# Reading a Two-Helix Binder Against a DUF2267 Domain

## The starting design and how it sits

The target is a DUF2267 domain-containing protein from Devosia, bound here by an 80-residue minibinder. Nothing has been measured in a laboratory: the structures are modelled, and every effect is judged by how confident a structure prediction model is in the interface.

Target sequence: MTRHSPFDAAIDDGNIWLKATAEKLHLDDSRLAYPALRAALHALRDRLPPEAAVHLSAQLPMIVRGLFFEGWKMAGKPTPDNTVEEFCERLAGELPPNYQRNPKMVAEAVFDVVWQKLDPGETAKVIDHFPKGLRQLWPSIARRESA

Starting binder sequence: SSKKRKFTKKERKRKEKLLKELQELLEEHKQKKKDHEEYVKENPDGDPELYKLIAKIYRDGIKSLEEAIEYLKKELKESE

Modelled complex:
Amino acid sequence: MTRHSPFDAAIDDGNIWLKATAEKLHLDDSRLAYPALRAALHALRDRLPPEAAVHLSAQLPMIVRGLFFEGWKMAGKPTPDNTVEEFCERLAGELPPNYQRNPKMVAEAVFDVVWQKLDPGETAKVIDHFPKGLRQLWPSIARRESA
Amino acid sequence: SSKKRKFTKKERKRKEKLLKELQELLEEHKQKKKDHEEYVKENPDGDPELYKLIAKIYRDGIKSLEEAIEYLKKELKESE
């Protein structure tokens, strides 16, 4: 094996995140997970204060970090969503029409992937920025550690 | 008035730290985009659509970070 370049690792990490997302969404083709991963990362990024979004980004693999920052505008962040319905409506605006999984399933799946792949202490800090009504989108074990 | 507030000393320090962190992220992304370009030259038989997607991801991320840096620089200058 001679593939030790950082780009090979970044490509592999991107595929790992797509496959994990597809698994959580019960999708047979990991390529179908891409819009869900993108939409949920953007909604997550935008719901955080800019300092927290930047800090979270440091924990992401390079390719996922690039996707995370795509289209980011610092002004007006965090977004004002306080209910699951408000957050999911914003996320849905970034999903393709008639996406085969609803926005809440998408958020829960991607937040589970974030929890499983990133440091628990860092994820707890992210969850602490969420209003209490939105914390239910995170896995129950992640909420216990953030409390 | 409507769009500007003077920062407290604590707020200003936090925003200056954020600016430095954004600048570091921008330089890291620029280096990774450059590394990707070199990887493509060294591996011409790879998947051209994947190469284009990765280049786009880096380019779009760089644009967003540059815009965030400019926004924050403007805020800090206007609050002096």

The binder is a pair of helices joined by a loop. Along helix 1, binder Leu18, Leu22 and Leu25 face target residues Glu51, Val54, Arg65, Phe69, Trp72 and Met74, while binder Glu28 pairs with target Arg65. Further along, binder Tyr39 meets target Phe7 and Asp8. On helix 2, binder Leu50, Ile54 and Ile57 cover target Ile11, Ile63 and Gly66. Binder Ser64 hydrogen-bonds to the target's backbone at Phe69, Gly71 and Trp72, and binder Ala68 and Tyr71 lie against the loop from Trp72 to Ala75.

Each candidate below edits the current lead, the best design so far, and replaces it only if the prediction improves.

## Polar and charged positions on both helices

Candidate 1 carries two edits, Glu21 to Arg on helix 1 and Ser64 to Asn on helix 2. Glu21 only grazes target Val54, whereas Ser64 makes the backbone hydrogen bonds just described. The candidate comes out behind in the prediction, and the lead stays. Arg21 now rests on target Val54; Asn64 touches target Phe69 and Glu70 but no longer bonds to Trp72. The larger amide may fit this spot less well, though the paired edit leaves that unproven.

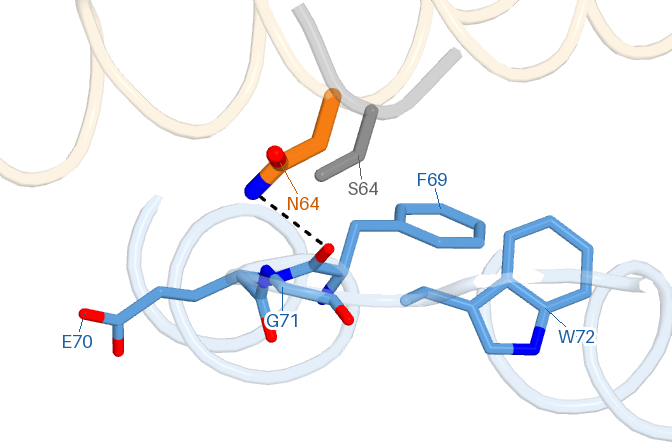
Close-up of Ser64 to Asn beside target Phe69, Glu70, Gly71 and Trp72, with the old side chain gray, the new one orange and the target's residues blue. Only one of the repeated predictions is pictured each time, with dashes for its possible hydrogen bonds; the text follows the consensus of the predictions, so the two can differ.

Candidate 2 edits two helix 1 neighbors, Glu28 to Ser and His29 to Asn. Glu28 touches target Met62 and forms a salt bridge with target Arg65, which His29 also contacts. The modelled interaction gets weaker, so the lead is kept. Both new side chains are shorter and merely skim Arg65. Lost charge pairing and lost reach are both plausible causes.

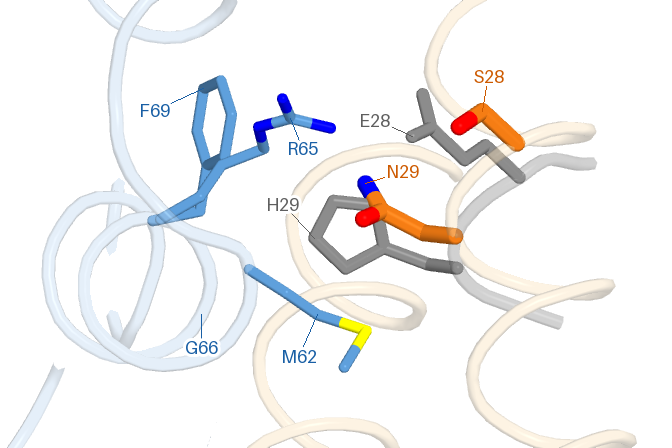
Close-up of Glu28 to Ser and His29 to Asn near target Met62, Arg65, Gly66 and Phe69.

Candidate 3 combines Glu28 to Lys with Glu67 to Asp on helix 2. In the lead, Glu28 pairs with target Arg65 and Glu67 with target Lys73. The prediction barely moves, and the lead remains in place. Lys28 just brushes target Met62, and Asp67 has no lasting contact. Two salt bridges vanish without a visible penalty, so neither appears essential, although opposing effects could be hidden in the pair.

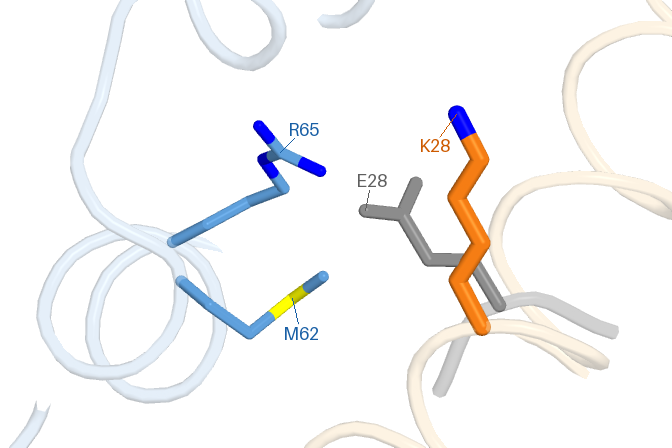
Close-up of Glu28 to Lys near target Met62 and Arg65.

## The helix from Pro50 to Val54

Candidate 4 makes three edits: Lys4 to Arg in the leading loop, Leu18 to Phe on helix 1 and Tyr58 to Phe on helix 2. Lys4 touches nothing steadily, Leu18 covers target Glu51, Val54 and Met74, and Tyr58 sits on target Met62. This candidate is expected to be a stronger binder and becomes the current lead. Phe18 adds target Pro50 to its contacts, Phe58 adds target Phe7, and Arg4 remains free. Broader nonpolar contact is a likely reason, but the three edits cannot be separated here.

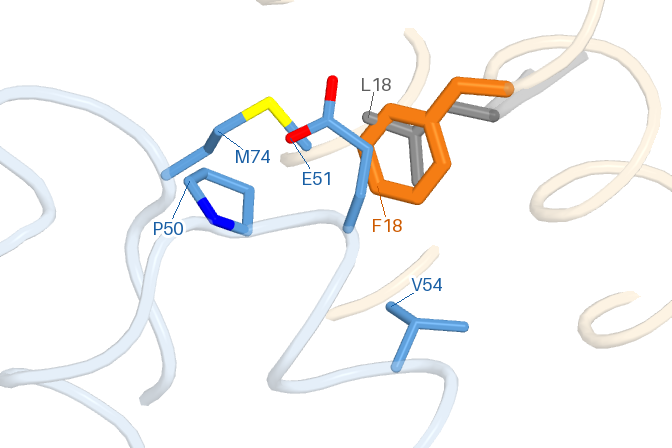
Close-up of Leu18 to Phe against target Pro50, Glu51, Val54 and Met74.

Candidate 5 tests Leu22 to Phe, one helical turn along from position 18. Leu22 lies lightly against target Val54, Trp72 and Met74. The modelled interaction becomes far weaker, and the lead is unchanged. The model no longer settles on a trustworthy placement, so there are no new contacts to interpret. An aromatic ring is probably too bulky here.

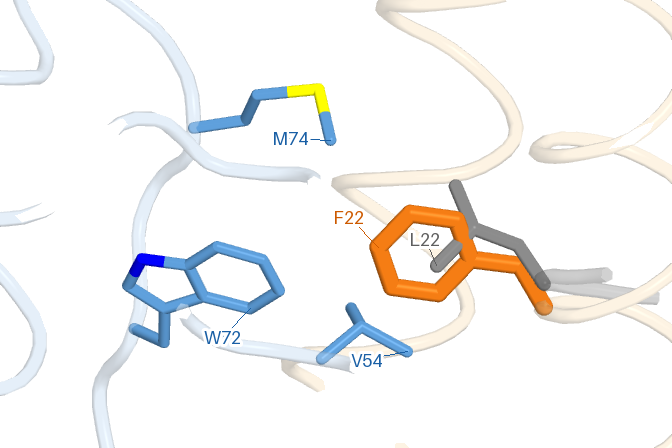
Close-up of Leu22 to Phe near target Val54, Trp72 and Met74.

Candidate 6 makes a single edit, Phe18 to Leu, at a residue that touches target Pro50, Glu51, Val54 and Met74. It is expected to be a weaker binder, and Phe18 stays. Leu18 keeps every contact except Pro50. Since nothing else changes, this isolates a benefit of phenylalanine at position 18, probably from its larger nonpolar surface.

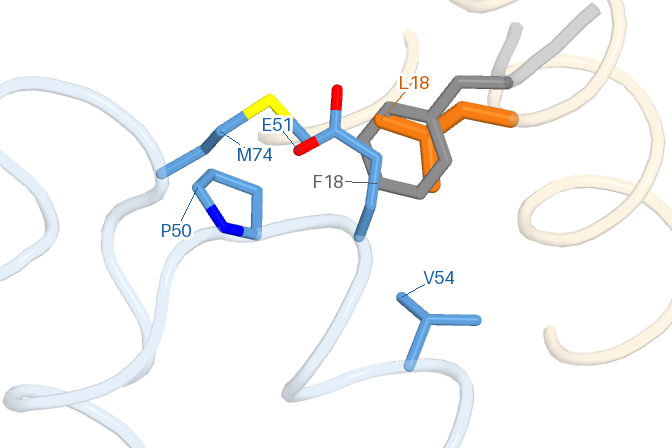
Close-up of Phe18 to Leu against target Pro50, Glu51, Val54 and Met74.

## Around Met62 and Phe7

Candidate 7 edits Lys32 to Arg on helix 1, where the lysine lies along target Met62. The prediction is essentially level, so the lead stands. Arg32 touches the same methionine. One positively charged, flexible chain has replaced another, which fits the lack of change.

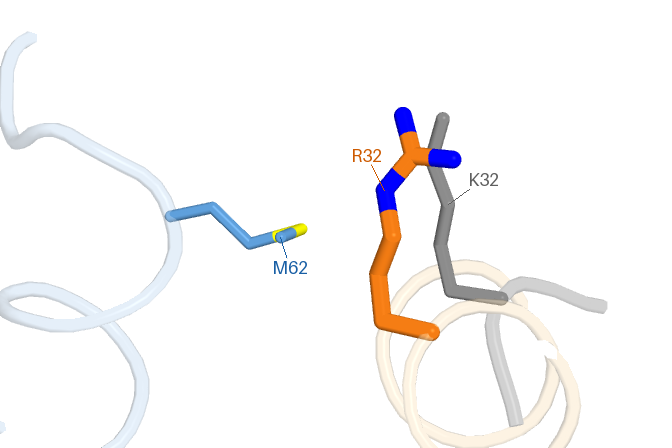
Close-up of Lys32 to Arg near target Met62.

Candidate 8 edits Phe58 to Asn on helix 2, removing a ring that contacts target Phe7 and Met62. The outcome is about even, and the lead is retained. Asn58 makes no steady contact at all. The ring's nonpolar contacts therefore seem to count for little in this prediction.

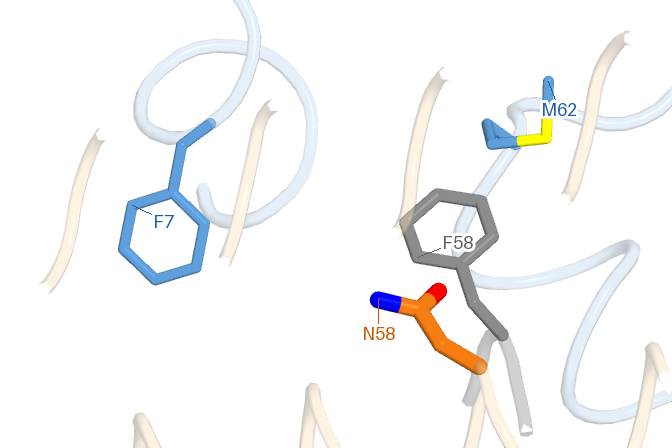
Close-up of Phe58 to Asn near target Phe7 and Met62.

## The nonpolar core and the loop from Glu70 to Ala75

Candidate 9 brings together Phe18 to Arg, Leu25 to Gln and Ile54 to Trp. Phe18 has its usual contacts with target Pro50, Glu51, Val54 and Met74; Leu25 rests on target Phe69, and Ile54 on target Ile11. The candidate falls far behind in the prediction and is set aside. No reliable arrangement emerges from which to read contacts. Polar groups replacing two nonpolar ones may contribute, but the blame cannot be divided.

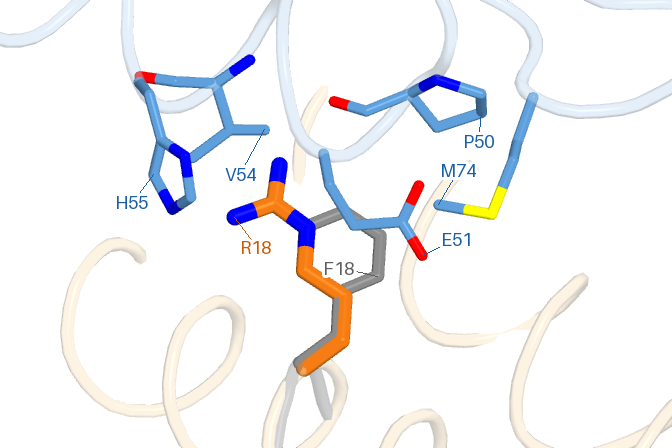
Close-up of Phe18 to Arg, with the variant laid onto the earlier design's pose, near target Pro50, Glu51, Val54, His55 and Met74.

Candidate 10 joins Leu25 to Asp, Ser64 to Ala and Tyr71 to Glu. Leu25 covers target Phe69, Ser64 bonds to the backbone of target Phe69, Gly71 and Trp72, and Tyr71 covers target Met74 and Ala75. The prediction shows no real difference, and the lead holds. Asp25 gains a salt bridge with target Arg65, while binder Glu28 loses its own. Ala64 touches Phe69 and Trp72 without the hydrogen bonds, and Glu71 keeps only Met74. Gains and losses may offset one another.

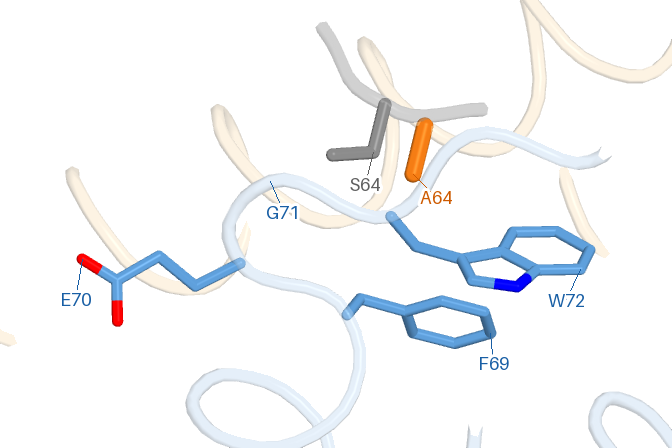
Close-up of Ser64 to Ala near target Phe69, Glu70, Gly71 and Trp72.

Candidate 11 edits Ser64 alone, to Ile, at the same hydrogen-bonding site. The modelled interaction weakens, and serine remains. Ile64 touches target Phe69 and Trp72 but cannot bond to the backbone, and binder Leu25 and Ile54 lose contacts with target Phe69 and Ile11. Bulk is the likelier problem, because the small alanine also gave up those bonds in a candidate that held level.

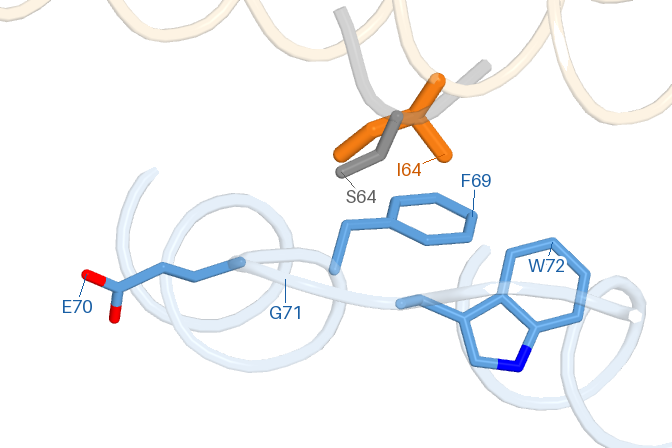
Close-up of Ser64 to Ile near target Phe69, Glu70, Gly71 and Trp72.

Candidate 12 pairs Leu25 to Trp with Ile57 to Leu. Leu25 sits on target Phe69, and Ile57 on target Gly66. This version comes out behind, leaving the lead as it was. Trp25 shifts to target Ala58 and Arg65, while Leu57 still meets Gly66. Tryptophan may be too large to stay over Phe69, though both edits could matter.

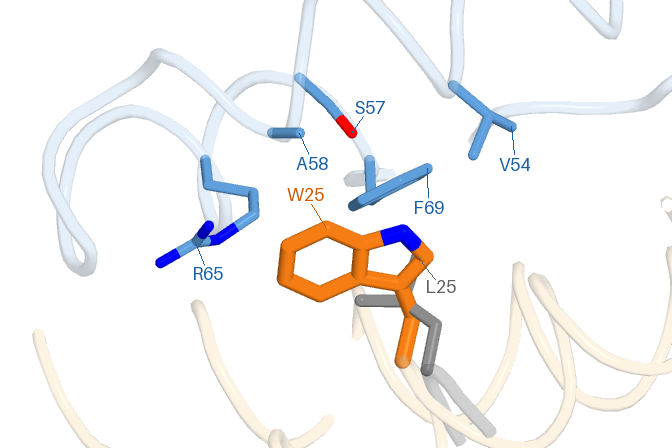
Close-up of Leu25 to Trp near target Val54, Ser57, Ala58, Arg65 and Phe69.

Candidate 13 carries Asp45 to Glu in the loop between the helices, plus Ala68 to Tyr and Leu72 to Ile on helix 2. Only Ala68 has a steady contact, with target Trp72. The predicted interaction is much weaker, and the lead survives. The modelled complex is too uncertain to supply contacts. A large ring replacing a small methyl group at position 68 is a reasonable suspect, not a proven one.

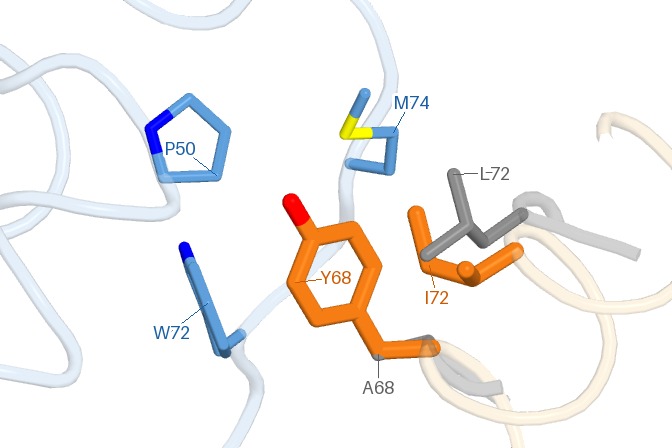
Close-up of Ala68 to Tyr and Leu72 to Ile near target Pro50, Trp72 and Met74.

Candidate 14 edits Phe18 to Val and Leu22 to Met. Phe18 spans target Pro50, Glu51, Val54 and Met74; Leu22 lies lightly on Val54, Trp72 and Met74. It is expected to be a weaker binder, so neither edit is carried forward. Val18 retains only Glu51, although Met22 touches its three neighbors more firmly. The smaller side chain at position 18 probably costs nonpolar contact.

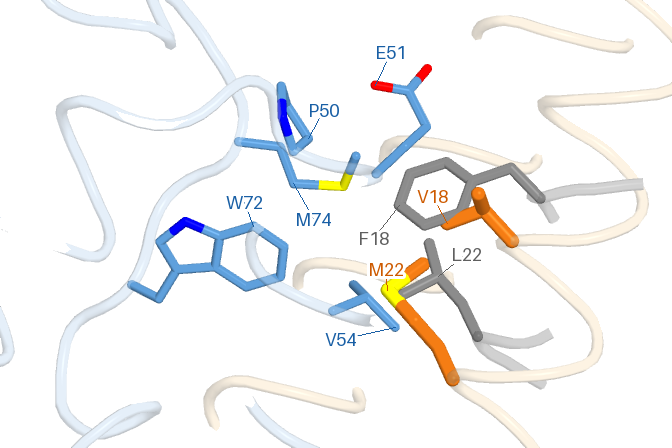
Close-up of Phe18 to Val and Leu22 to Met near target Pro50, Glu51, Val54, Trp72 and Met74.

## Met62 again, and the Trp72 to Met74 surface

Candidate 15 edits Lys32 to Leu, again beside target Met62. It comes out ahead in the prediction and becomes the current lead. Leu32 still touches Met62; elsewhere, binder Tyr39 gains a hydrogen bond to target Asp8, and binder Leu22 settles on target Trp72. Removing a positive charge not far from target Arg65 may help.

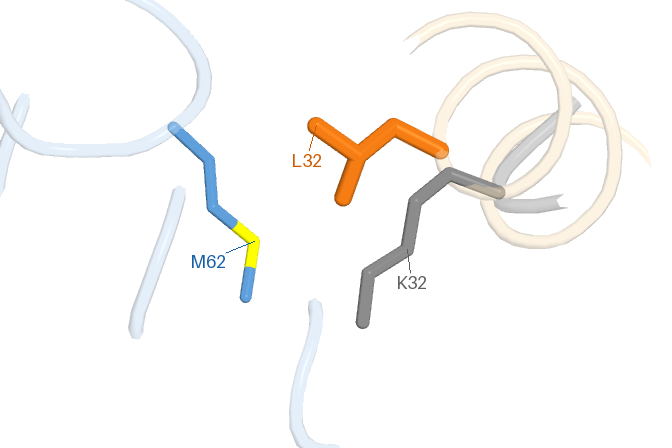
Close-up of Lys32 to Leu near target Met62.

Candidate 16 edits Ala68 to Phe, where alanine touches target Trp72 and Met74. The modelled interaction is far weaker, and alanine stays. Phe68 actually adds target Pro50, but binder Phe18 loses Met74 and binder Leu22 loses Trp72. The bulky ring probably crowds its neighbors.

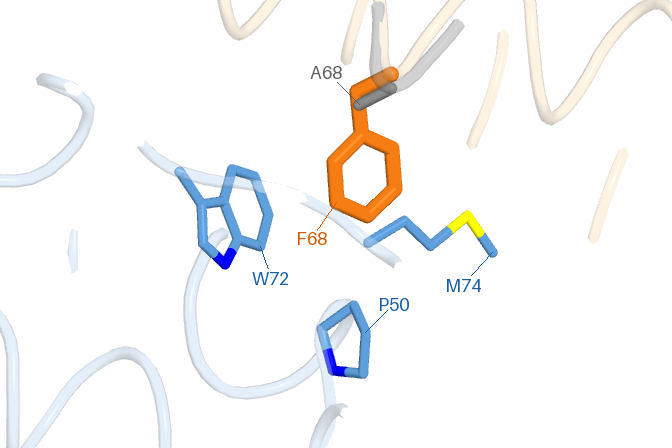
Close-up of Ala68 to Phe near target Pro50, Trp72 and Met74.

Candidate 17 combines Phe18 to Tyr, Glu42 to Gln and Leu72 to Phe. Phe18 makes its four familiar contacts, while Glu42 and Leu72 only skim target Thr2 and Met74. The prediction drops sharply, and the lead is untouched. With no dependable pose, the contacts offer no explanation; tyrosine's added polar group is one possible factor among three edits.

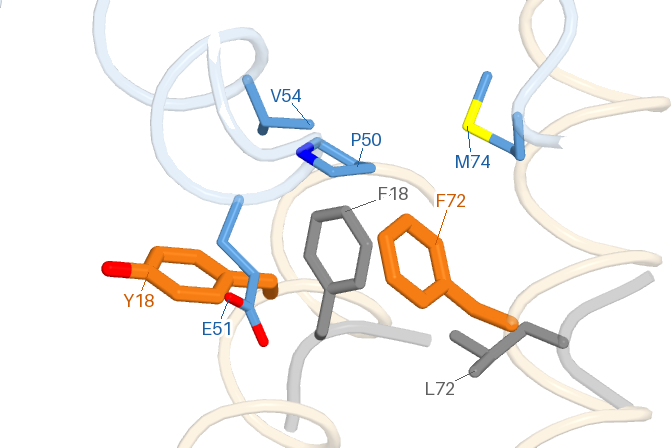
Close-up of Phe18 to Tyr and Leu72 to Phe near target Pro50, Glu51, Val54 and Met74.

Candidate 18 edits Leu32 to Asn and, near the end of helix 2, Glu78 to Asp. Leu32 touches target Met62; Glu78 touches nothing steadily. The candidate is expected to be a stronger binder and takes over as the lead. Asn32 still meets Met62, binder Phe58 regains it, and Asp78 stays free. These contacts do not clearly explain the gain, and the two edits are not separated.

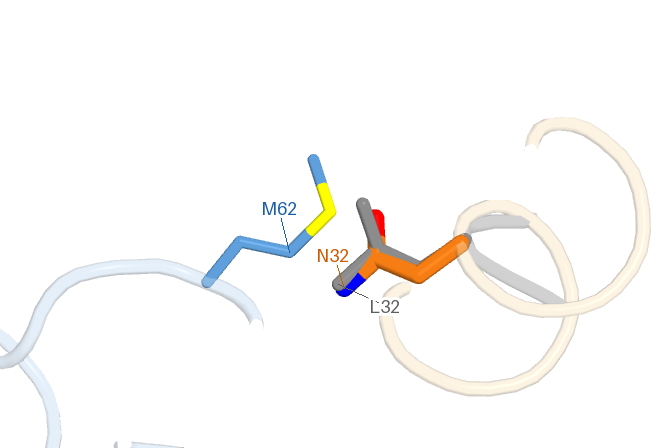
Close-up of Leu32 to Asn near target Met62.

## The final design and what this target wants

The overall best is this latest lead, predicted to be far stronger than the start. It carries Lys4 to Arg, Leu18 to Phe, Lys32 to Asn, Tyr58 to Phe and Glu78 to Asp.

Final binder sequence: SSKRRKFTKKERKRKEKFLKELQELLEEHKQNKKDHEEYVKENPDGDPELYKLIAKIFRDGIKSLEEAIEYLKKELKDSE

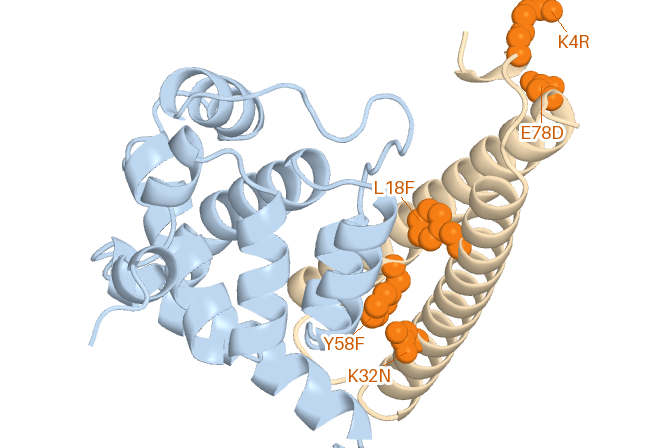
The whole final complex, with the target pale blue, the binder pale orange and the side chains that differ from the start as orange spheres.

The predictions favor a nonpolar helix 1 face against the target's Pro50 to Val54 helix and Met74. Position 18 wants phenylalanine: leucine alone is weaker, and valine, arginine and tyrosine all appear in candidates that lose. Position 22 favors leucine over phenylalanine. At position 25, leucine over target Phe69 is a sound choice, although aspartate is tolerated in one combination.

Opposite the target's Phe69 to Met74 stretch, the predictions favor small side chains on helix 2. Keep alanine at position 68, where phenylalanine alone is costly, and serine at position 64, where isoleucine alone is weaker. Alanine at 64 may also be acceptable.

Near target Met62, position 32 seems better uncharged: leucine improves on lysine, and asparagine does well alongside a second edit. Position 58 is forgiving, since asparagine matches phenylalanine there. The salt bridges from binder Glu28 and Glu67 look helpful at most, not decisive. Above all, avoid adding bulk at positions 22, 64 and 68, and be wary of replacing Phe18.